The binder covers a patch of a DUF995 domain-containing protein from Gammaproteobacteria that spans a helical stretch, several strands and nearby loops. Hydrophobic side chains lie among charged ones there, with backbone groups open to hydrogen bonding. Every structure and binding effect described here is computed, not measured.

Target: MFQEGQMNSTSRLYRDLFTTICTFLVITCTPLNALAKDLTGDEVAALISGNTVEAIHVSRGYKITTYYAPDGSYIQLSKGKRQQGKWHIDDNGCLCKQRGGKGGECRLIVEDGAIWKAYKIPRNMMKQRKHKRDFIKITQGNPNKL

Starting 65-residue minibinder: QRYRGMSPEEREEFQRRAQEQSSSPEFQAYVLLFELAGDQYAKMSPEQRRQAVERIMLLMRLAAQ

Structure prediction before any mutation:
Amino acid sequence: MFQEGQMNSTSRLYRDLFTTICTFLVITCTPLNALAKDLTGDEVAALISGNTVEAIHVSRGYKITTYYAPDGSYIQLSKGKRQQGKWHIDDNGCLCKQRGGKGGECRLIVEDGAIWKAYKIPRNMMKQRKHKRDFIKITQGNPNKL
Amino acid sequence: QRYRGMSPEEREEFQRRAQEQSSSPEFQAYVLLFELAGDQYAKMSPEQRRQAVERIMLLMRLAAQ
Repeated sequence: MFQEGQMNSTSRLYRDLFTTICTFLVITCTPLNALAKDLTGDEVAALISGNTVEAIHVSRGYKITTYYAPDGSYIQLSKGKRQQGKWHIDDNGCLCKQRGGKGGECRLIVEDGAIWKAYKIPRNMMKQRKHKRDFIKITQGNPNKL
Repeated sequence: QRYRGMSPEEREEFQRRAQEQSSSPEFQAYVLLFELAGDQYAKMSPEQRRQAVERIMLLMRLAAQ
């Protein structure tokens, strides 16, 4: 019933040529940077300082918007609530945030394909790092006047 | 706060590359995926997100024709 007999030799050649080209394009379009790259502390600072980062909480699915001021302060909006504190880069190049003087969480920033991701590094070196954030927008300055 | 060894030229090159990456079709497709999926984003695995992004990029490419 499903016949290819309606196609003549010229049409079949064109279809075969198109299929070959599409297969080649798919192979050549496959990302070659399958390996994630951990950012250095200097790269993290260059990425975020003076900028607003919109990130997704990957396990809960809500957006977190943070302005990272060059003076080491931050203002964060999450689920309609404002939070502020201080940020810094630690000796391991991780981004650390402190809220209200409380000891903060430090996260490794990784370039993984097109986006940057934040991971929690467990204290137990036998455990794998845990994916916490996807950075989906980085905007110069503080456009939301947080 | 001490210098960490990145020269001004290295910093500018990194920022340029990051800006290009933030403007890439793949990056924009992640933004669109989150906007369309909402809460469903969190229920997707990283592999499911990547596959959805690839499909969104294809649709974006077709719409540009």

Binder helix 1 lies against the target's A46, L47 and W116, helix 2 against its I115 and I136, and helices 3 and 4 near its I56 and V58. Each mutant is compared with the parent, the best design so far, and every swap is in the binder.

## Mutant 1: A42G

A42G, in helix 3, is predicted to impair binding severely. Alanine rests against the target's S59 and R60, whereas glycine only grazes the stretch from V58 to G61, and the binder shifts position. Glycine lacks a methyl group and makes helices more flexible, either of which may unsettle this parent.

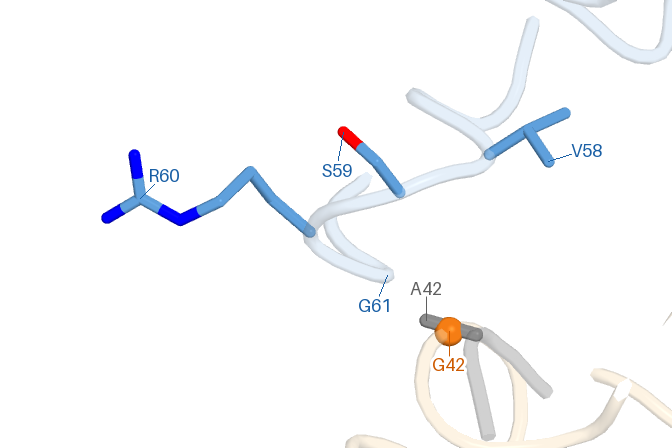
A42G beside target V58, S59, R60 and G61, with the old side chain gray, the new one orange and target residues blue. Throughout, dashed lines are the polar contacts of just the one model drawn; a bond that most other predictions lack is treated as absent in the text.

## Mutant 2: F34Y

With F34Y, in helix 2, the modelled interaction is essentially unchanged. Phenylalanine lies against the target's I56, K63 and I136, and tyrosine keeps the isoleucines while losing K63. The ring probably does the useful work, with room for a hydroxyl. The parent stays.

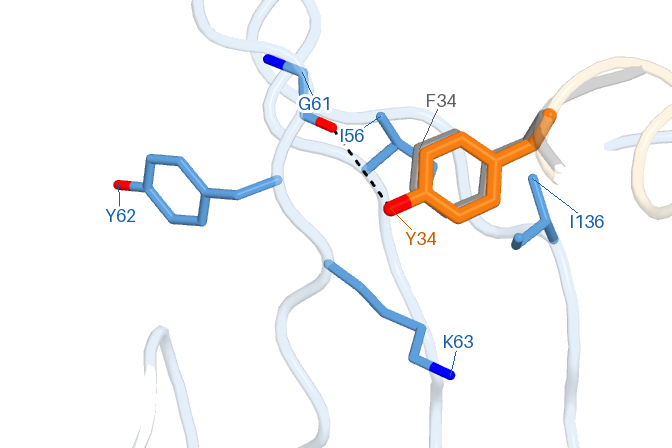
F34Y among target I56, G61, Y62, K63 and I136, with the old binder laid onto the new pose.

## Mutant 3: Q15A and F34K

Combining Q15A in helix 1 with F34K makes the modelled interaction far weaker. No reliable bound arrangement emerges, so the new contacts are unknown. Alanine cannot make glutamine's hydrogen bond to the backbone of target A46, and lysine brings a positive charge to a ring's place beside target I56, I136 and the like-charged K63. Either could be responsible.

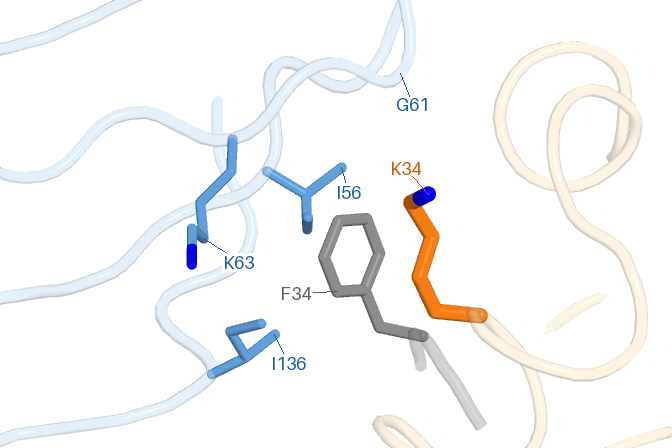
F34K with target I56, G61, K63 and I136.

## Mutant 4: D39E

D39E, in helix 3, is predicted to improve binding. Aspartate has no consistent partner, while glutamate just reaches the target's R60 and G61. Its extra methylene may bring the negative charge nearer the arginine, although no salt bridge appears; glutamate also suits helices better. This mutant becomes the parent.

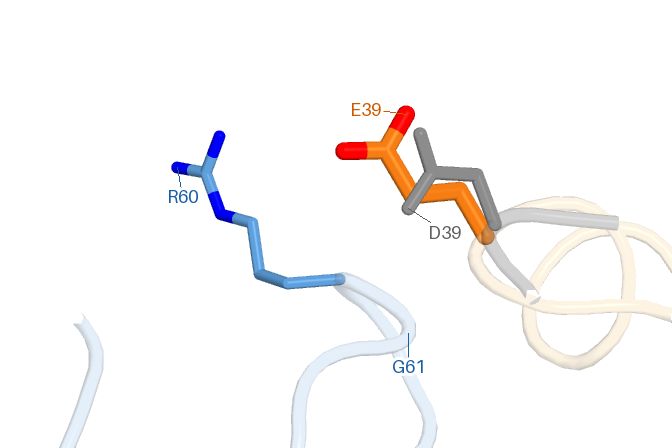
D39E next to target R60 and G61.

## Mutant 5: A42G

On the new parent, A42G again greatly weakens the modelled interaction. Alanine's contact with target S59 and R60 gives way to a light brush against V58, S59 and G61. The binder's E39 apparently cannot make up for the missing methyl.

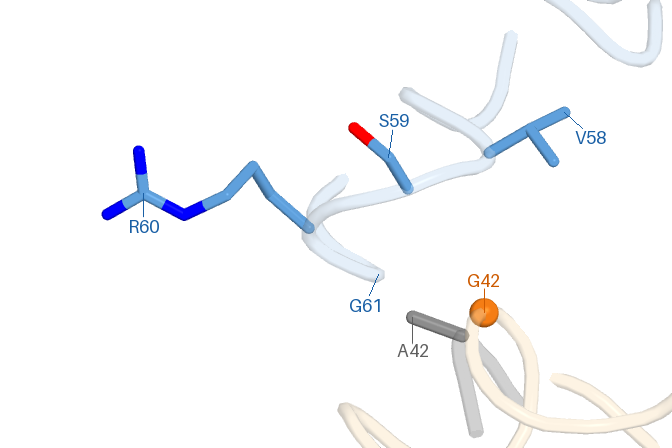
A42G near target V58, S59, R60 and G61.

## Mutant 6: F34Y and A42G

Together, F34Y and A42G are predicted to impair binding heavily. The ring at 34 keeps target I56 and K63 and exchanges Y62 for I136. Glycine only skims target V58 to G61, and the binder settles differently. Since A42G alone is so costly on this parent, it is the likelier cause.

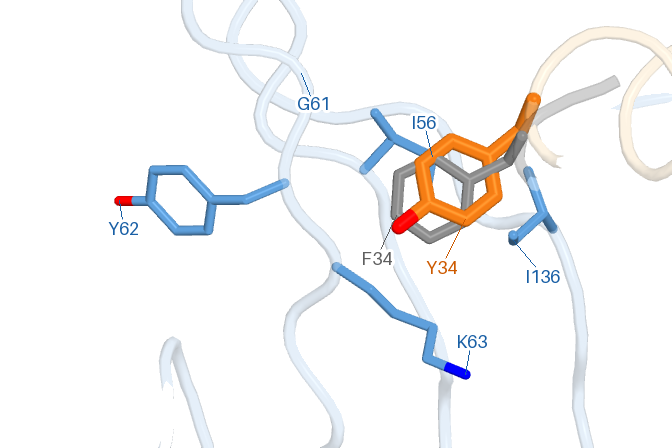
F34Y surrounded by target I56, G61, Y62, K63 and I136.

## Mutant 7: F34Y and P46E

Pairing F34Y with P46E, in helix 4, leaves predicted binding about level. Tyrosine lies against target I56 and I136 and hydrogen-bonds to the backbone of G61 and K63. Where proline merely grazed target H131, glutamate hydrogen-bonds to it and forms a salt bridge with K117, but also approaches the negative D112. Repulsion and the cost of shedding water may offset the new bonds. Neither swap is kept.

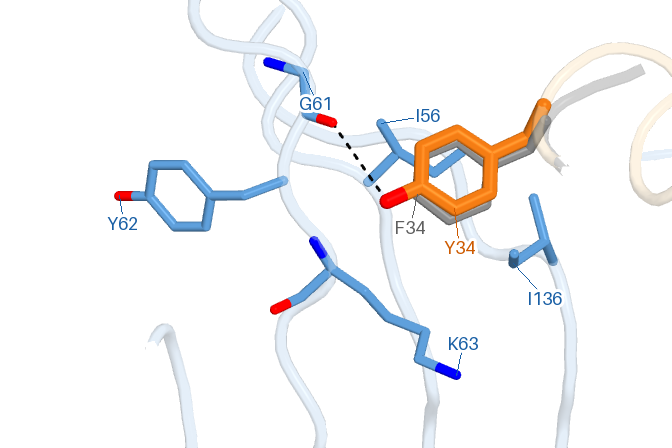
F34Y beside target I56, G61, Y62, K63 and I136.

## Mutant 8: S22N and A42G

The modelled interaction gets much weaker with S22N, in helix 1, plus A42G. Serine only brushes target W116, whereas asparagine hydrogen-bonds to the backbone of I138, and binder Y3 picks up target A45. Glycine again gives up the snug contact with target S59 and R60. That loss could account for the result, leaving the effect of S22N alone unknown.

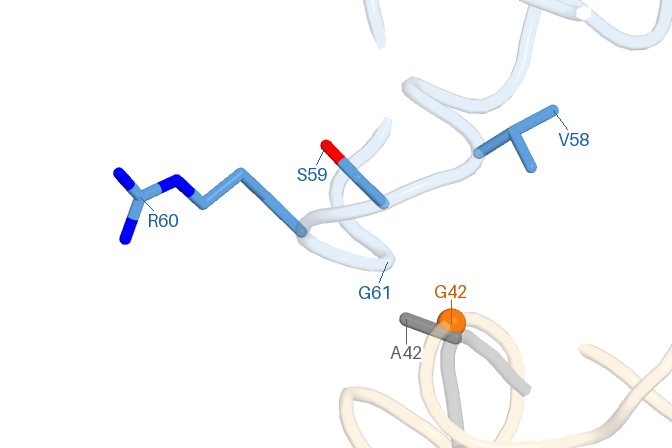
A42G alongside target V58, S59, R60 and G61.

## Mutant 9: F27G and A42G

F27G, in helix 2, combined with A42G is predicted to improve binding. Phenylalanine covers target A114, I115, W116, I136 and K137, while glycine only grazes A114 and I136. Its neighbours take over: binder S22 now rests on target W116, Y30 on I136 and V31 on K137. Binder Q21 loses its contact with target W116 and its backbone bond to A114, and G42 still makes only faint contact.

This design differs from mutant 5 only by F27G, so that swap explains the turnaround when glycine occupies 42. Perhaps the bulky ring keeps the surrounding residues from seating closely. F27G is not tested with alanine at 42, and both swaps pass into the new parent.

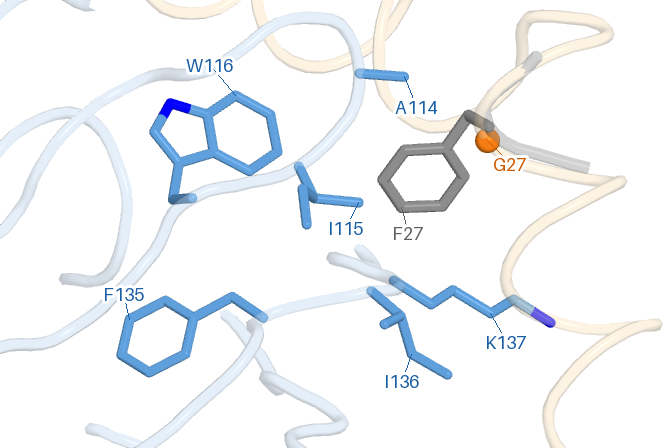
F27G facing target A114, I115, W116, F135, I136 and K137.

## Mutant 10: Q19S and Q21Y

Q19S and Q21Y, both in helix 1, are predicted to impair binding sharply. Glutamine 19 hydrogen-bonds to the backbone of target I138 and lies against Q140, and the shorter serine holds neither. At 21, a light touch on target G113 and A114 becomes ring contact with E111 and W116. Binder S22 loses target W116 and V31 loses K137, so the tyrosine may be crowding its neighbours out, though the two swaps cannot be separated.

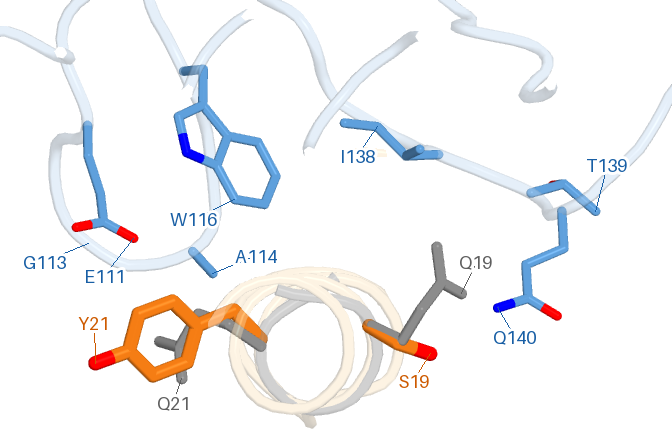
Q21Y and Q19S with target E111, G113, A114, W116, I138, T139 and Q140.

## Mutant 11: R11G

R11G, in helix 1, makes little difference to predicted binding. Arginine and glycine alike only skim target A46, so the long side chain seems dispensable. Binder Q15 trades side-chain contact with target A46 for a hydrogen bond to N51, and binder R17 loses its salt bridge to target E111. The parent keeps its arginine.

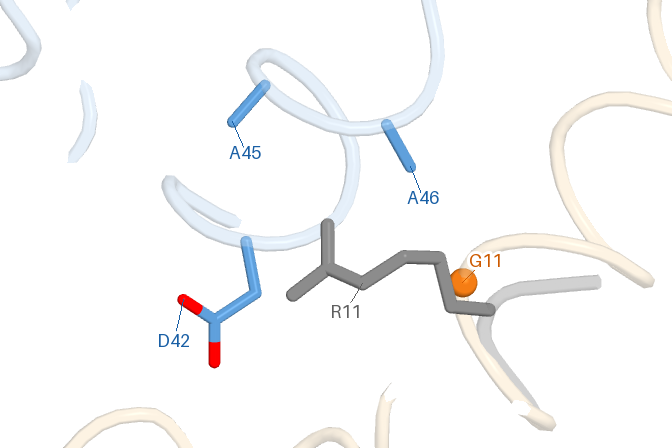
R11G near target D42, A45 and A46.

## Mutant 12: Y41F and E54D

With Y41F in helix 3 and E54D in helix 4, the modelled interaction gets far weaker. Tyrosine rests on target I56 and D134 and hydrogen-bonds to the aspartate. Phenylalanine, lacking the hydroxyl, keeps I56 and meets G61 instead. Binder V31 loses target K137, while M6 gains A46. Neither acid at 54 engages the target consistently, so the lost hydroxyl is the main suspect, though it is not isolated.

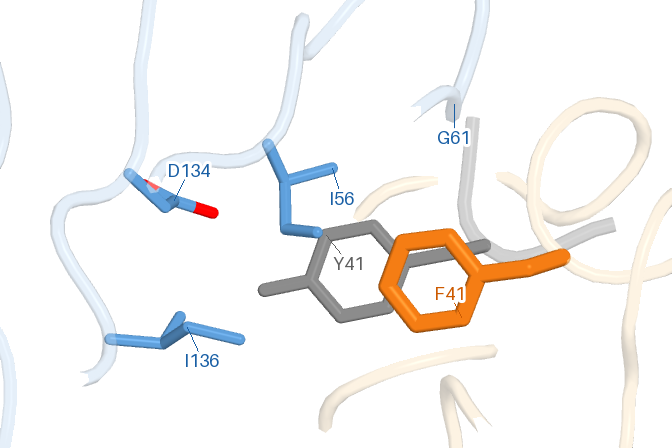
Y41F among target I56, G61, D134 and I136.

## Mutant 13: Q19D

Predicted binding holds steady with Q19D. Aspartate gives up the bond to the backbone of target I138 and the contact with Q140, only brushing I138. Binder R50 also comes near the like-charged target K117. Glutamine's contacts thus seem to count for little, which points toward Q21Y as the trouble in mutant 10. The swap is not kept.

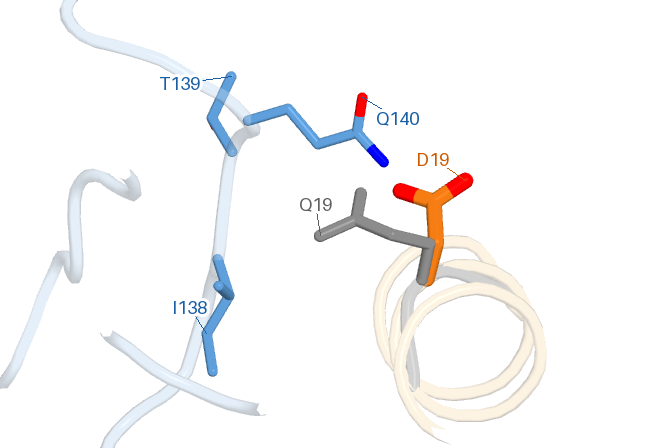
Q19D beside target I138, T139 and Q140.

## Mutant 14: Y41M

Y41M is predicted to impair binding by a wide margin. Methionine cannot replace the hydrogen bond to target D134 and only grazes I56 and G61. Binder V31 again loses target K137, although E26 gains a bond to the backbone of A114. Both replacements at 41 lack the hydroxyl, suggesting that this site needs a polar tip as well as hydrophobic bulk.

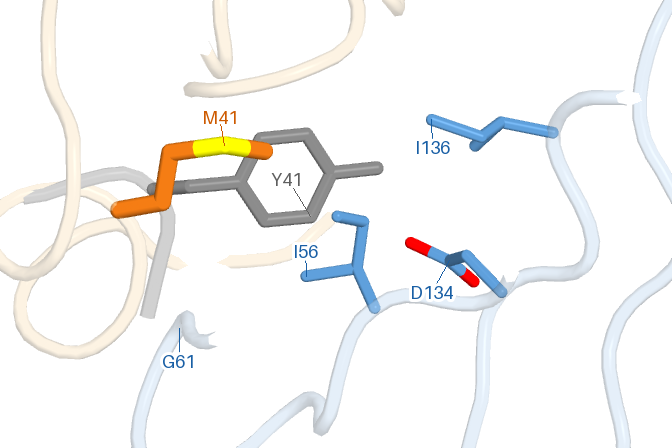
Y41M with target I56, G61, D134 and I136.

## Mutant 15: E39D

Restoring aspartate with E39D weakens the modelled interaction. Both acids touch target R60 and G61 only lightly, so local contacts do not explain the difference. Elsewhere, binder R49 loses its bond to the backbone of target V58, and R50 nears the positive K117. The preference for glutamate agrees with mutant 4.

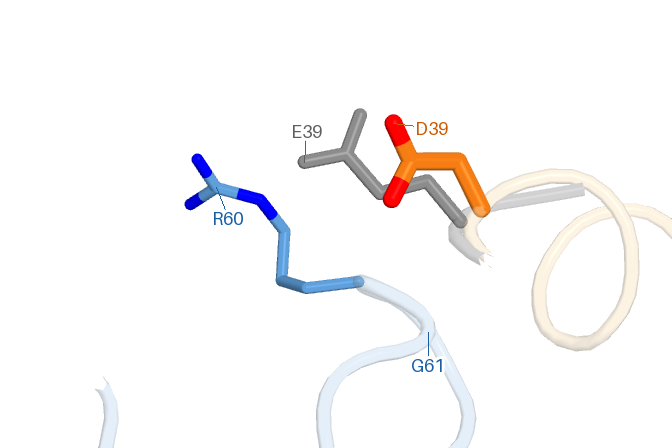
E39D next to target R60 and G61.

## Mutant 16: F34L

F34L is predicted to impair binding. Leucine keeps target I56, Y62 and K63 and adds G61, but its surroundings rearrange. Binder Y41 trades side-chain packing against target D134 for V58, and G42 gains a backbone bond to V58 as R49 loses one. Binder Q21 gains target W116, while V31 loses K137. A flat ring may support this region better than a branched chain.

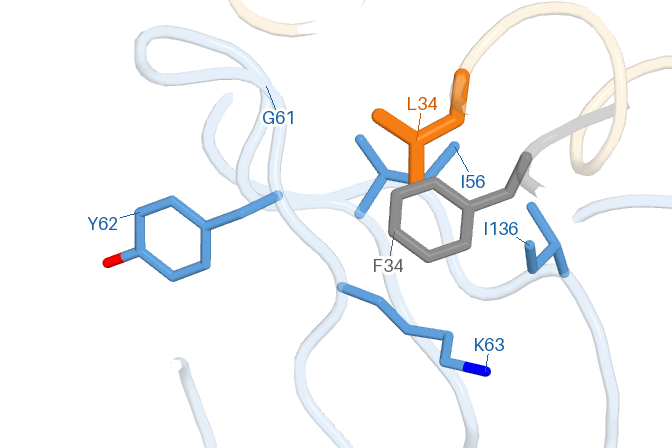
F34L amid target I56, G61, Y62, K63 and I136.

## Mutant 17: Q19W and P46S

The modelled interaction is about as strong with Q19W and P46S as without them. Tryptophan spreads over target N51, I138 and Q140 but gives up the backbone bond to I138. Serine turns proline's slight contact with target K117 and H131 into a hydrogen bond to H131, and binder R50 approaches K117. Both positions appear tolerant, though opposing effects could cancel. The parent is unchanged.

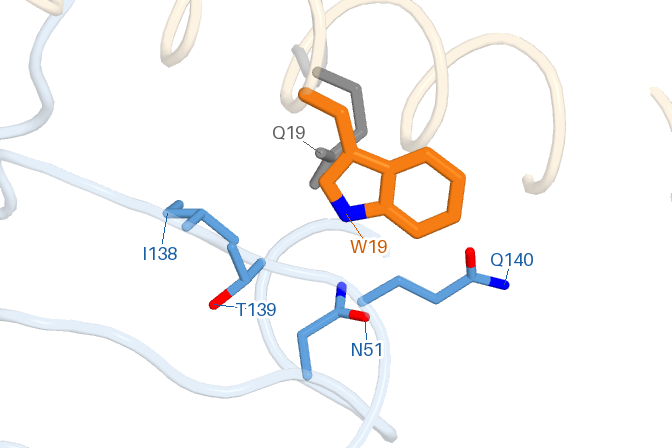
Q19W against target N51, I138, T139 and Q140.

## Mutant 18: R50A

R50A, in helix 4, has no clear effect on predicted binding. Neither arginine nor alanine makes lasting contact with the target, so removing the charge probably matters little in this parent, which stays in place.

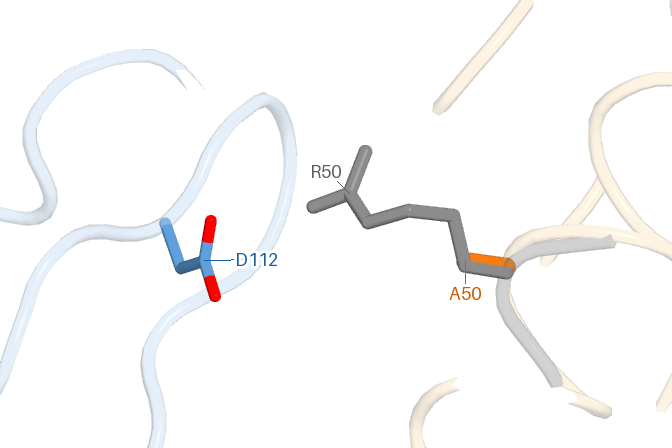
R50A with target D112.

## Mutant 19: Y30L and F34W

The helix 2 swaps Y30L and F34W make the modelled interaction much weaker. Leucine retains tyrosine's contacts with target I115 and I136. Tryptophan keeps target I56 and K63, loses Y62 and hydrogen-bonds to the backbone of G61. Binder Q21 gains target W116, but V31 loses K137 and Y41 no longer nestles against D134. The larger ring may displace its neighbours, or leucine may fill its site less well.

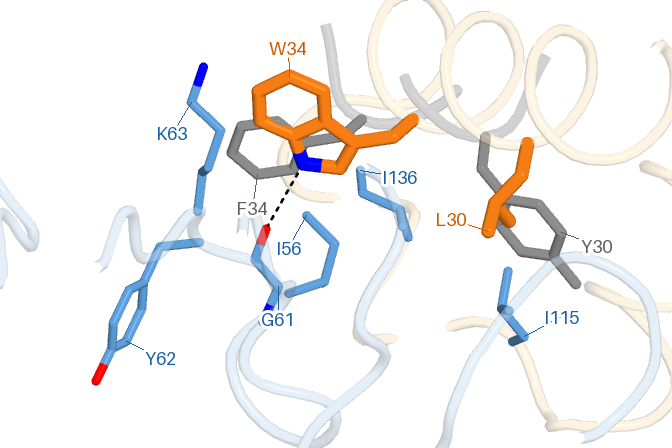
F34W and Y30L with target I56, G61, Y62, K63, I115 and I136.

## What the target wants

The best design is mutant 9, carrying F27G, D39E and A42G. It is predicted to bind far better than the starting design, with a confidently modelled interface.

Final binder: QRYRGMSPEEREEFQRRAQEQSSSPEGQAYVLLFELAGEQYGKMSPEQRRQAVERIMLLMRLAAQ

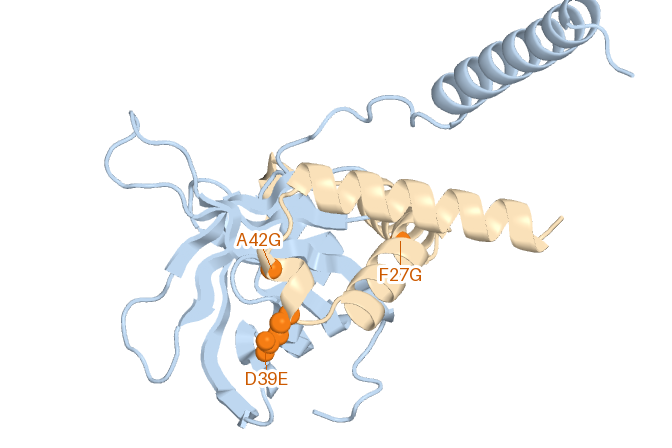
The whole final complex, with the target pale blue, the binder pale orange and side chains that differ from the start as orange spheres.

The predictions favor tyrosine at binder position 41, with its ring on target I56 and its hydroxyl bonded to D134. At 34 they favor phenylalanine, with tyrosine tolerated in the earlier parents. They prefer glutamate to aspartate at 39, near target R60, and glycine to phenylalanine at 27 when 42 is also glycine.

That arrangement seats binder S22 on target W116, Y30 on I115 and I136, and V31 on I136 and K137. Every mutant that loses the V31 contact with K137 is predicted to bind more weakly, although the loss may be a symptom rather than a cause. Binder M6 and F14, never varied, supply hydrophobic contact with the target's helical stretch, while Q15 and R49 hydrogen-bond to the target backbone. Binder positions 11, 19, 46 and 50 look more forgiving.

The predictions argue against glycine at 42 while F27 remains, leucine at 34, and side chains without the hydroxyl at 41. Lysine or tryptophan at 34 and tyrosine at 21 are also suspect, though each appears only alongside another swap. Throughout, the models seem to favor side chains that let their neighbours fit closely over those that simply add contacts.